# Stepwise mutation of a nanobody against a Pseudomonas DUF3077 protein

The starting design was a 115-residue nanobody (VHH) modelled against a helical surface of a DUF3077 domain-containing protein from Pseudomonas. All structures and binding outcomes here came from prediction, not measurement.

Target sequence: MIKPTPNPPSPRNGHLFTVSPDIQTEALLANASEDLLSISAIAADLADDVEGRSRSVALAISRMADGVYLLVERALDHIDSPNPAAPAVKA

Starting nanobody: QVQLVESGGGLVQAGGSLRLSCAASGFTSDPKALYWYRQAPGKEREWVAAIVPSSGTTEYADSVKGRFTISRDNAKNTVYLQMNSLKPEDTAVYYCYVKQGGKYWGQGTQVTVSA

Predicted starting complex, target first:
């Protein structure tokens, strides 16, 4: 099976002007996704160490990070797999 | 070995309801998020809804917001999609999806909404 060729990984530094904006966007979103996982986990850990309103705030931060994480991952899946009819149907 | 199995699809009249299930098994740890996608004939697969089971956080596509509800039974590692007020444009194969070390798709369940 020949997969579509998304923008190939260009040699760094030698072809900056030929790098697809989608590759840069994918890298930025991947980094954001990792940071959101960390924020969610740190806030959840903080919630376990505090009480009352501070705990409610920490849980809210964790839930907000989860929400943004879902949006970022959706965007990544769209960029990373531009053909969503891929093999799930063909088993 | 990871498996995602959808069920609950079928034929229903416009205005009706269906509840889809996605049973997940074989993961070594609970997935961070579970997603529902759908693909209508001749269209690209589109995102429908997502949930983070640990916090209960959900997100919905604008086209289904207010009509569809995603939920999880944490004890059974099962995710549901309650679909109310169904329209013919909701006709599609519905897939559940998990990204955890890899990309895992179910086989899909057909939903057909007749006018």
């Amino acid at each position: 099976m020949i997969k579509p060729t998304p923008n190939p990984p260009s040699p760094r530094n030698g072809h900056l002007f030929t790098v697809s904006p989608d590759i840069q966007t994918e890298a930025l979103l991947a980094n954001a996704s990792e940071d959101l996982l960390s924020i969610s986990a740190i806030a959840a850990d903080l919630a376990d160490d505090v009480e009352g309103r501070s705990r409610s705030v920490a849980l809210a931060i964790s839930r907000m990070a989860d929400g943004v994480y879902l949006l970022v991952e959706r965007a990544l899946d769209h960029i990373d797999s531009p053909n969503p009819a891929a093999p799930a149907v063909k088993a | 070995q990871v498996q995602l199995v959808e069920s609950g699809g079928g034929l229903v009249q416009a205005g009706g309801s269906l509840r889809l299930s996605c049973a997940a098994s074989g993961f070594t740890s609970d997935p961070k998020a579970l997603y529902w996608y759908r693909q209508a004939p001749g269209k690209e697969r589109e995102w429908v809804a997502a949930i983070v089971p640990s916090s209960g956080t959900t997100e919905y596509a604008d086209s289904v917001k207010g009509r569809f509800t995603i939920s999880r039974d944490n004890a059974k590692n099962t995710v549901y999609l309650q679909m109310n007020s169904l329209k013919p444009e909701d006709t599609a194969v519905y897939y559940c999806y998990v990204k955890q070390g890899g990309k895992y798709w179910g086989q899909g369940t057909q939903v057909t909404v007749s006018a």

Numbering is sequential along each chain. The binder's Tyr35 (CDR1) and Ala50, Val52 and Glu59 (CDR2) surrounded target Leu70, while framework Trp47 lay against target Arg74. To one side, Lys32 (CDR1), Ser55 and Thr57 (CDR2) met target Asp66. To the other, CDR3 residues Lys99, Tyr97 and Lys103 engaged the target's Glu73, Asp77 and Asp80, respectively. Each step mutated the incumbent, the best binder design up to that point.

## Step 1: Tyr35Trp and Val52Ile

Tyr35Trp with Val52Ile made the nanobody less likely to bind, by the model. Both larger side chains still touched target Leu70, with Trp35 also reaching target Glu73 and Ile52 target Tyr69. The added contacts did not explain the decline.

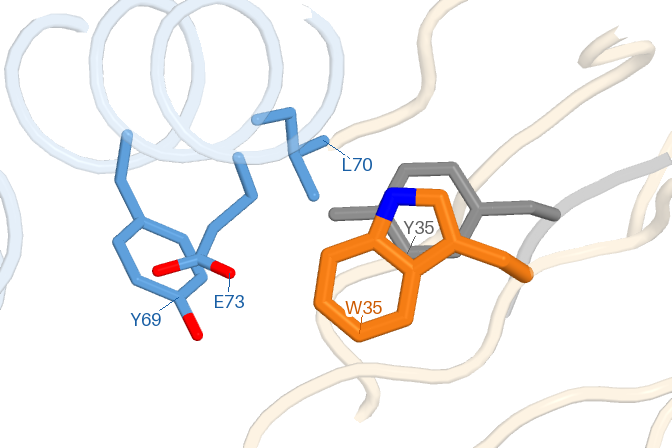
Tyr35Trp, with the old side chain gray, the new one orange, and target Tyr69, Leu70 and Glu73 blue. These views use one predicted model apiece and draw its polar contacts as dashes; the text follows the consensus of the predictions, so the two can differ.

## Step 2: Ser54Gly and Lys103Arg

Ser54Gly and Lys103Arg lowered the predicted likelihood of binding. Ser54 in CDR2 had made no stable contact, whereas Lys103 had formed a salt bridge with target Asp80. Arginine preserves that charge and glycine can loosen a loop, but the variant could not be placed reliably, leaving the cause open.

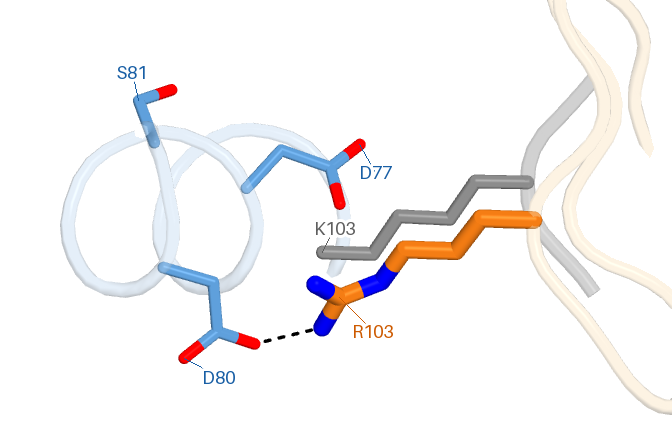
Lys103Arg beside target Asp77, Asp80 and Ser81.

## Step 3: Tyr35Trp and Lys99Ile

With Tyr35Trp and Lys99Ile, the model found binding far less likely. No dependable pose emerged. Isoleucine cannot replace the salt bridge from Lys99 to target Glu73, a plausible cost alongside the extra bulk next to target Leu70.

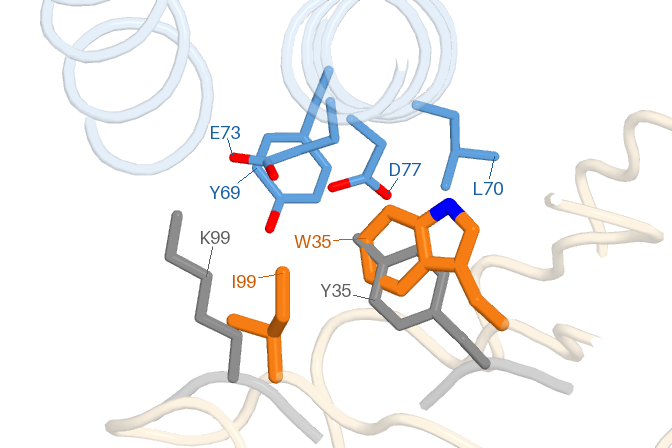
Tyr35Trp and Lys99Ile with target Tyr69, Leu70, Glu73 and Asp77.

## Step 4: Val52Arg and Lys99Arg

The Val52Arg and Lys99Arg variant was less likely to bind, by the model, and its placement was uncertain. Val52 had rested against target Asp66 and Leu70, where a long, charged side chain may fit poorly. Arg99 kept the charge that had paired with target Glu73 but changed its shape.

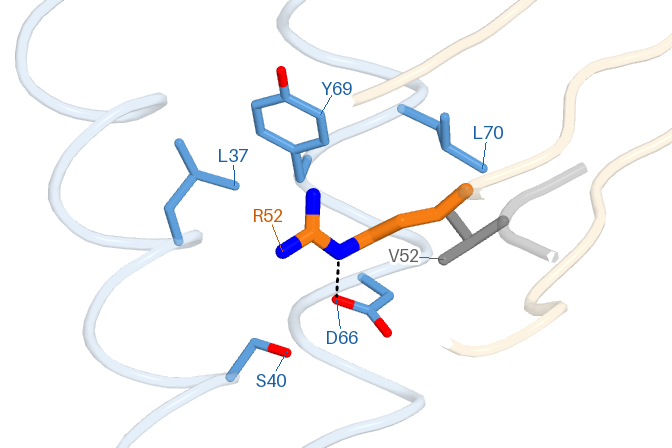
Val52Arg near target Asp66, Tyr69 and Leu70.

## Step 5: Lys99Tyr and Lys103Asn

Lys99Tyr plus Lys103Asn sharply reduced the modelled chance of binding. Neutral residues replaced the lysines that had paired with target Glu73 and Asp80. The new contacts were unresolved, but losing both charges probably left CDR3 poorly matched to this acidic stretch.

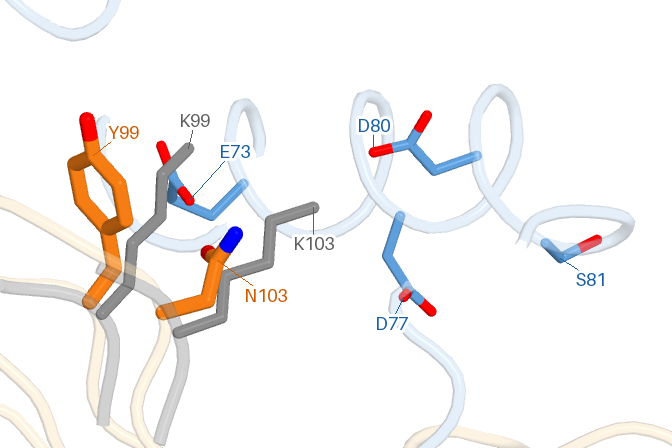
Lys99Tyr and Lys103Asn with target Glu73, Asp77 and Asp80.

## Step 6: Ala50Leu and Tyr97Asn

After Ala50Leu and Tyr97Asn, binding was predicted to be far less likely, and the complex had no clear arrangement. Leucine may have crowded target Leu70 where alanine had fitted. Asparagine may also have been too short to reproduce tyrosine's hydrogen bond and packing with target Asp77.

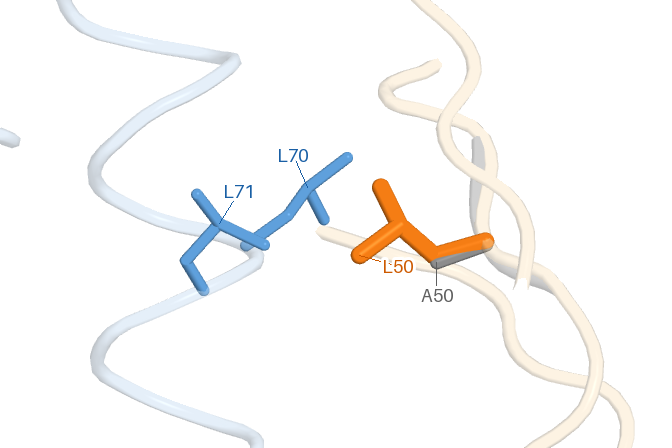
Ala50Leu, laid onto the incumbent's pose, beside target Leu70 and Leu71.

## Step 7: Ala50Val and Thr57Glu

Ala50Val with Thr57Glu left the design far less likely to bind, by the model. Thr57 had touched target Asp66, so glutamate there could repel it, while valine added branching beside target Leu70. Without a trustworthy pose, both explanations remained inferences.

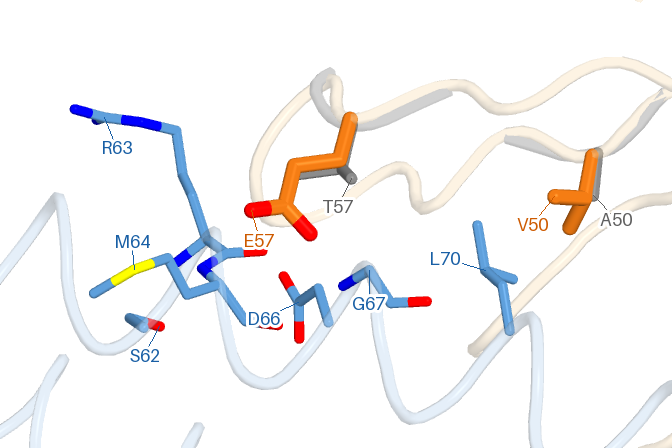
Thr57Glu and Ala50Val, laid onto the incumbent's pose, near target Arg63, Asp66 and Leu70.

## Step 8: Val52Ser and Tyr97Leu

Val52Ser and Tyr97Leu brought a large fall in the predicted likelihood of binding. The model settled on no reliable geometry. Serine offers target Leu70 less nonpolar surface, and leucine has no hydroxyl for target Asp77, so either loss could have mattered.

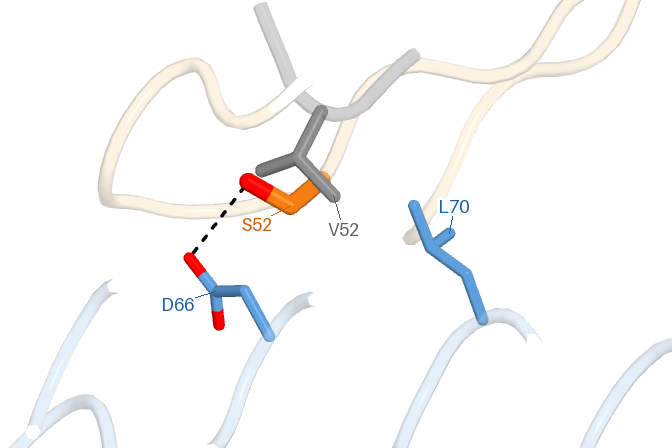
Val52Ser beside target Asp66 and Leu70.

## Step 9: Tyr35Leu and Val52Lys

Carrying Tyr35Leu and Val52Lys, the nanobody was far less likely to bind, by the model. Both original residues had contacted target Leu70. Their replacements could not be located with confidence, though a charge beside that leucine may have been costly despite the nearby target Asp66.

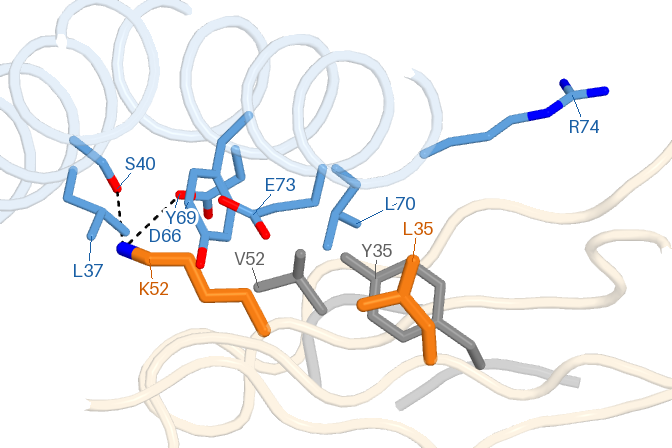
Val52Lys and Tyr35Leu with target Asp66, Tyr69, Leu70 and Glu73.

## Step 10: Ser55Pro and Lys103Asn

Ser55Pro combined with Lys103Asn made binding much less likely in the model and left the pose in doubt. Proline lacks the hydroxyl that had bonded to target Asp66, and asparagine the charge that had paired with target Asp80. Both ends of the interface may therefore have suffered.

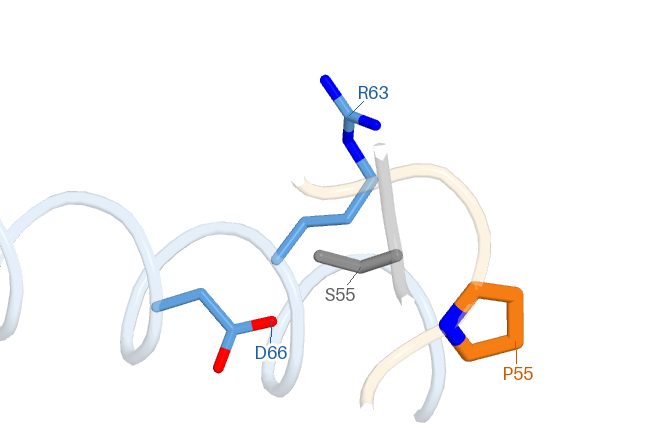
Ser55Pro next to target Arg63 and Asp66.

## Step 11: Lys32Arg and Leu34Ile

The CDR1 mutations Lys32Arg and Leu34Ile reduced the computed chance of binding, so the starting design remained the incumbent. Lys32 had lain against target Leu37 and Tyr69, hydrogen-bonded to target Ser40 and paired with target Asp66; Leu34 had no consistent partner. Arginine's broader tip may not have suited that niche, but no firm pose was available to check.

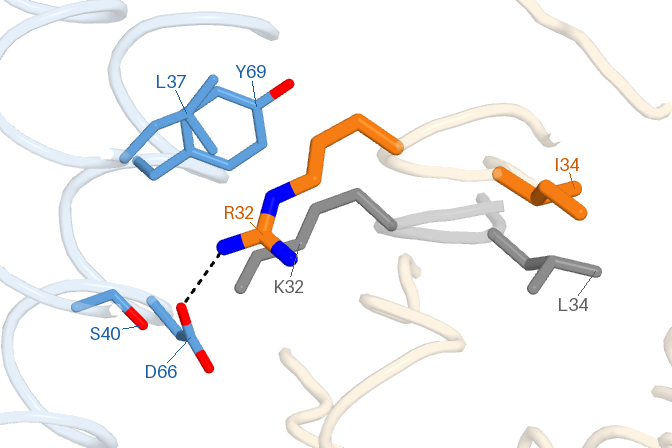
Lys32Arg and Leu34Ile with target Leu37, Ser40, Asp66 and Tyr69.

## Step 12: Thr57Val and Glu59Gln

Thr57Val and Glu59Gln made the design more likely to bind, by the model, and both were carried forward. Val57 kept the contact with target Asp66 and added target Arg63. Gln59 stayed against target Leu70 and Leu71 and gained a hydrogen bond to the backbone of target Gly67; its amide can donate such a bond, which charged glutamate cannot. Binder Tyr35 also gained a hydrogen bond to the backbone of target Leu70. Broader packing and less negative charge near an acidic helix could both have helped.

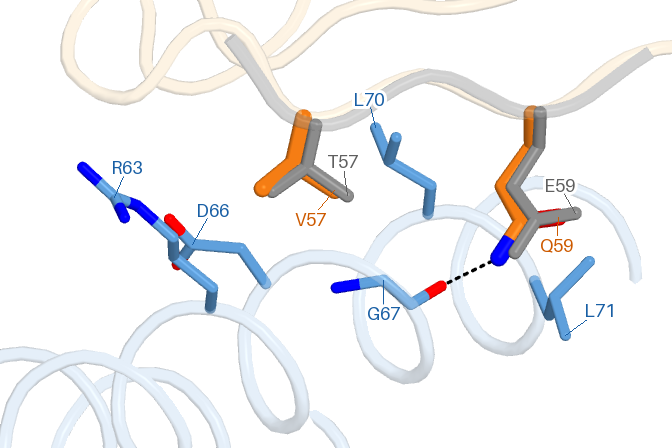
Glu59Gln and Thr57Val with target Arg63, Asp66, Gly67, Leu70 and Leu71.

## Step 13: Asp30Ser and Pro53Leu

With Asp30Ser and Pro53Leu, the predicted likelihood of binding rose, giving a new incumbent. Neither position, in CDR1 and CDR2 respectively, held a stable target contact before or after, although binder Tyr37 gained a hydrogen bond to target Asp77. The benefit was presumably indirect, through loop shape or reduced negative charge.

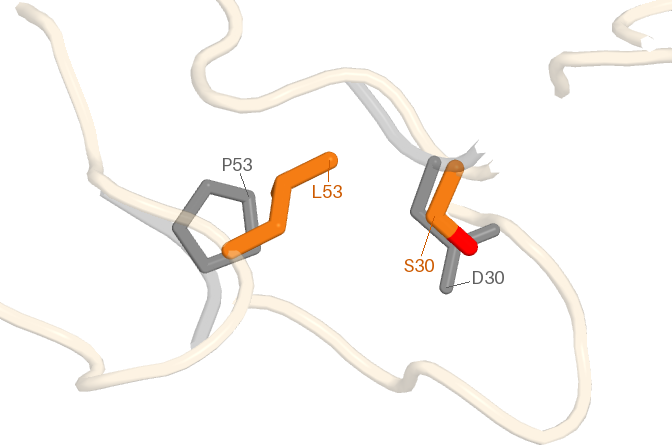
Asp30Ser and Pro53Leu, with no target residue close enough to draw.

## Step 14: Ser55Arg and Tyr97Val

The Ser55Arg and Tyr97Val variant was far less likely to bind than the incumbent, by the model. Arg55 replaced serine's hydrogen bond to target Asp66 with a salt bridge and hydrogen-bonded to target Ser40, Ser62 and Arg63. However, Val97 lost hold of target Asp77, and binder Lys32 and Lys103 lost their salt bridges. Arg55 may have displaced Lys32 from their shared partner while the missing tyrosine unsettled CDR3.

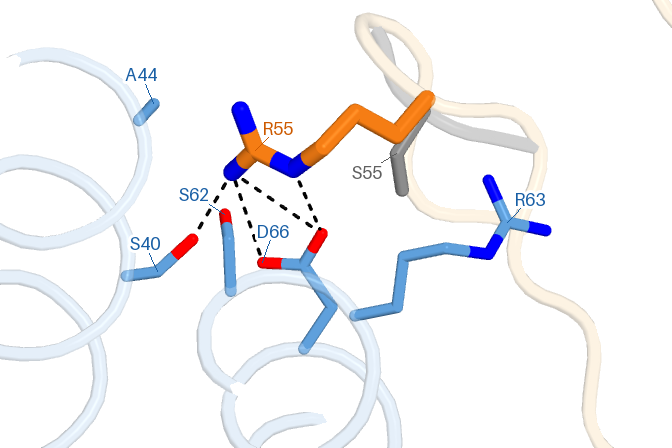
Ser55Arg among target Ser40, Ser62, Arg63 and Asp66.

## Step 15: Val52Leu and Gln59Glu

Val52Leu with Gln59Glu cut the modelled chance of binding steeply. Leu52 additionally reached target Tyr69, while Glu59 lost the bond to target Gly67. Binder Lys32 lost its packing against target Tyr69 and its salt bridge, and binder Tyr37 its bond to target Asp77. Leucine may have intruded on Lys32, though its effect was not isolated.

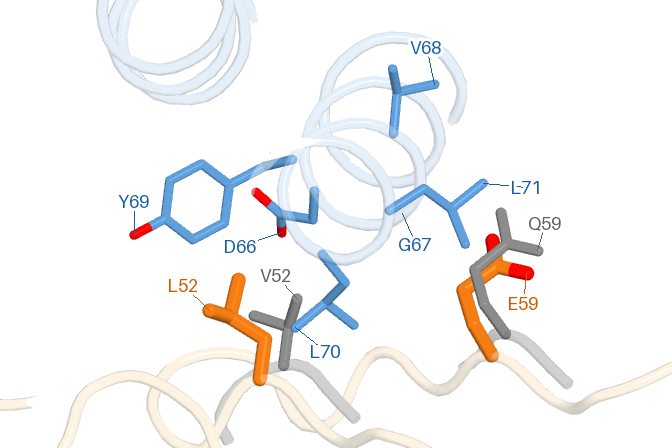
Gln59Glu and Val52Leu with target Asp66, Gly67, Tyr69 and Leu70.

## Step 16: Ala33Val and Gln59Glu

Following Ala33Val and Gln59Glu, the model rated binding far less likely. Ala33 in CDR1 had only grazed target Tyr69 and Leu70, whereas valine pressed against both, and Glu59 again lacked the backbone bond. The pose shifted, separating binder Lys32 from target Tyr69 and binder Tyr35 from its packing against target Leu70. Valine may have acted as a wedge.

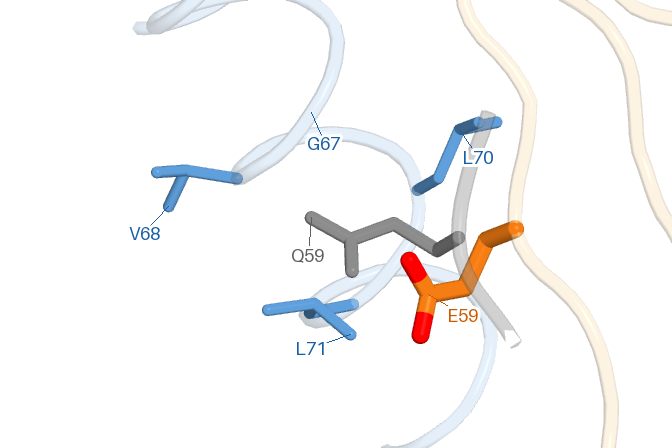
Gln59Glu beside target Gly67, Val68, Leu70 and Leu71.

## Step 17: Tyr35Ala and Lys103Arg

Tyr35Ala and Lys103Arg yielded a design more likely to bind, by the model, and it became the incumbent. Arg103 lay against target Asp80 and formed salt bridges with both it and target Asp77, where lysine had reached only Asp80. Ala35 gave up tyrosine's packing and hydrogen bond with target Leu70, and binder Tyr37 lost its bond to target Asp77. Since Lys103Arg had accompanied a decline in step 2, the gain could not be assigned to arginine alone; removing bulk at position 35 may have eased the fit.

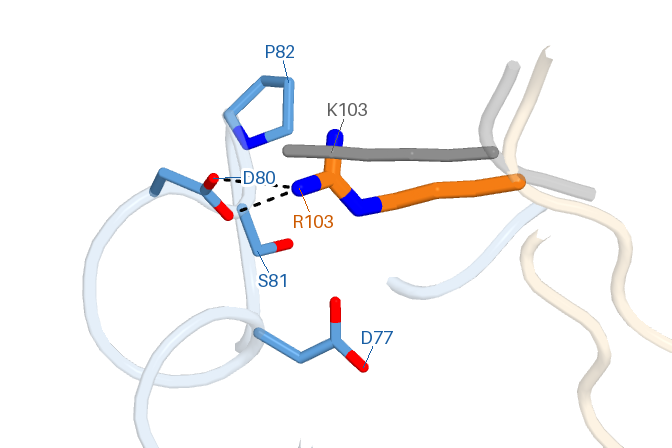
Lys103Arg near target Asp77, Asp80, Ser81 and Pro82.

## Step 18: Gln59Glu and Arg103Lys

Gln59Glu with Arg103Lys left the nanobody about as likely to bind, by the model, and the incumbent was retained. Glu59 kept its packing without the bond to target Gly67, and Lys103 paired only with target Asp80. Neither lost interaction appeared essential here, which cautioned against blaming Gln59Glu alone for steps 15 and 16.

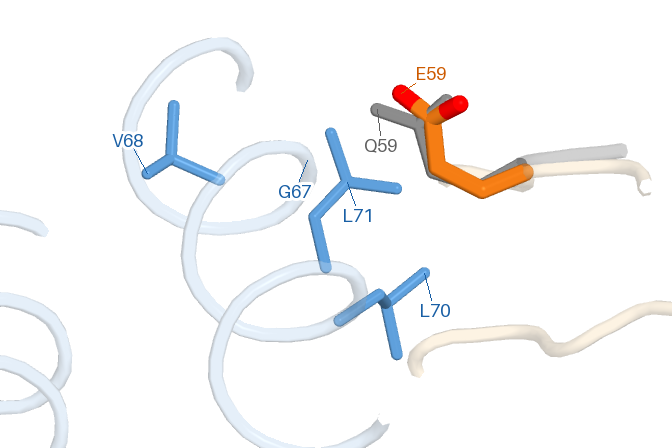
Gln59Glu with target Gly67, Val68, Leu70 and Leu71.

## The final design and what the target favored

The best design came from step 17 and carried Asp30Ser, Tyr35Ala, Pro53Leu, Thr57Val, Glu59Gln and Lys103Arg. It was far more likely to bind than the starting nanobody, by the model, and its interface was predicted with confidence.

Final nanobody: QVQLVESGGGLVQAGGSLRLSCAASGFTSSPKALAWYRQAPGKEREWVAAIVLSSGVTQYADSVKGRFTISRDNAKNTVYLQMNSLKPEDTAVYYCYVKQGGRYWGQGTQVTVSA

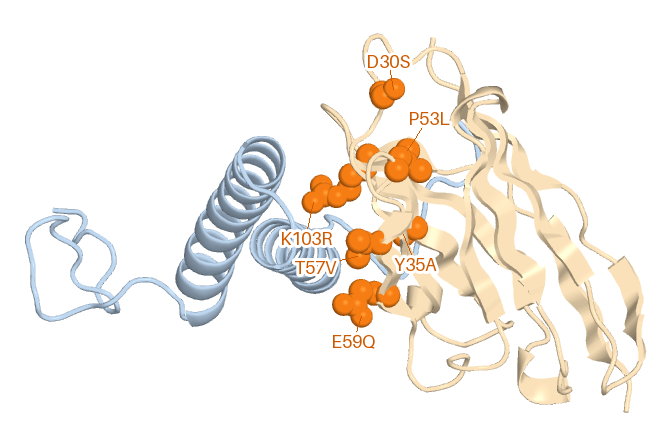
The final complex, with the target pale blue, the binder pale orange and the side chains that differ from the start as orange spheres.

Because mutations came in pairs, preferences at single positions remained inferences. The predictions favored a positively charged CDR3 facing target Glu73, Asp77 and Asp80, with lysine at 99, arginine or lysine at 103, and a hydrogen-bonding tyrosine at 97. Around target Leu70 they favored compact binder residues: alanine at 33, 35 and 50, and valine at 52. Near target Arg63 and Asp66, the favored binder presented a small hydroxyl at Ser55 and nonpolar packing at Val57. Binder Gln59 covered target Gly67, Leu70 and Leu71, although glutamate was tolerated in one setting. Binder Lys32 rested on target Leu37 and Tyr69, and framework Trp47 and Arg45 on target Arg74 and Pro84, respectively.

The predictions disfavored variants that neutralized binder position 99 or 103, replaced Tyr97, Val52 or Ser55, put an acid at 57, or added bulk around target Leu70, even when the larger side chains made more contacts.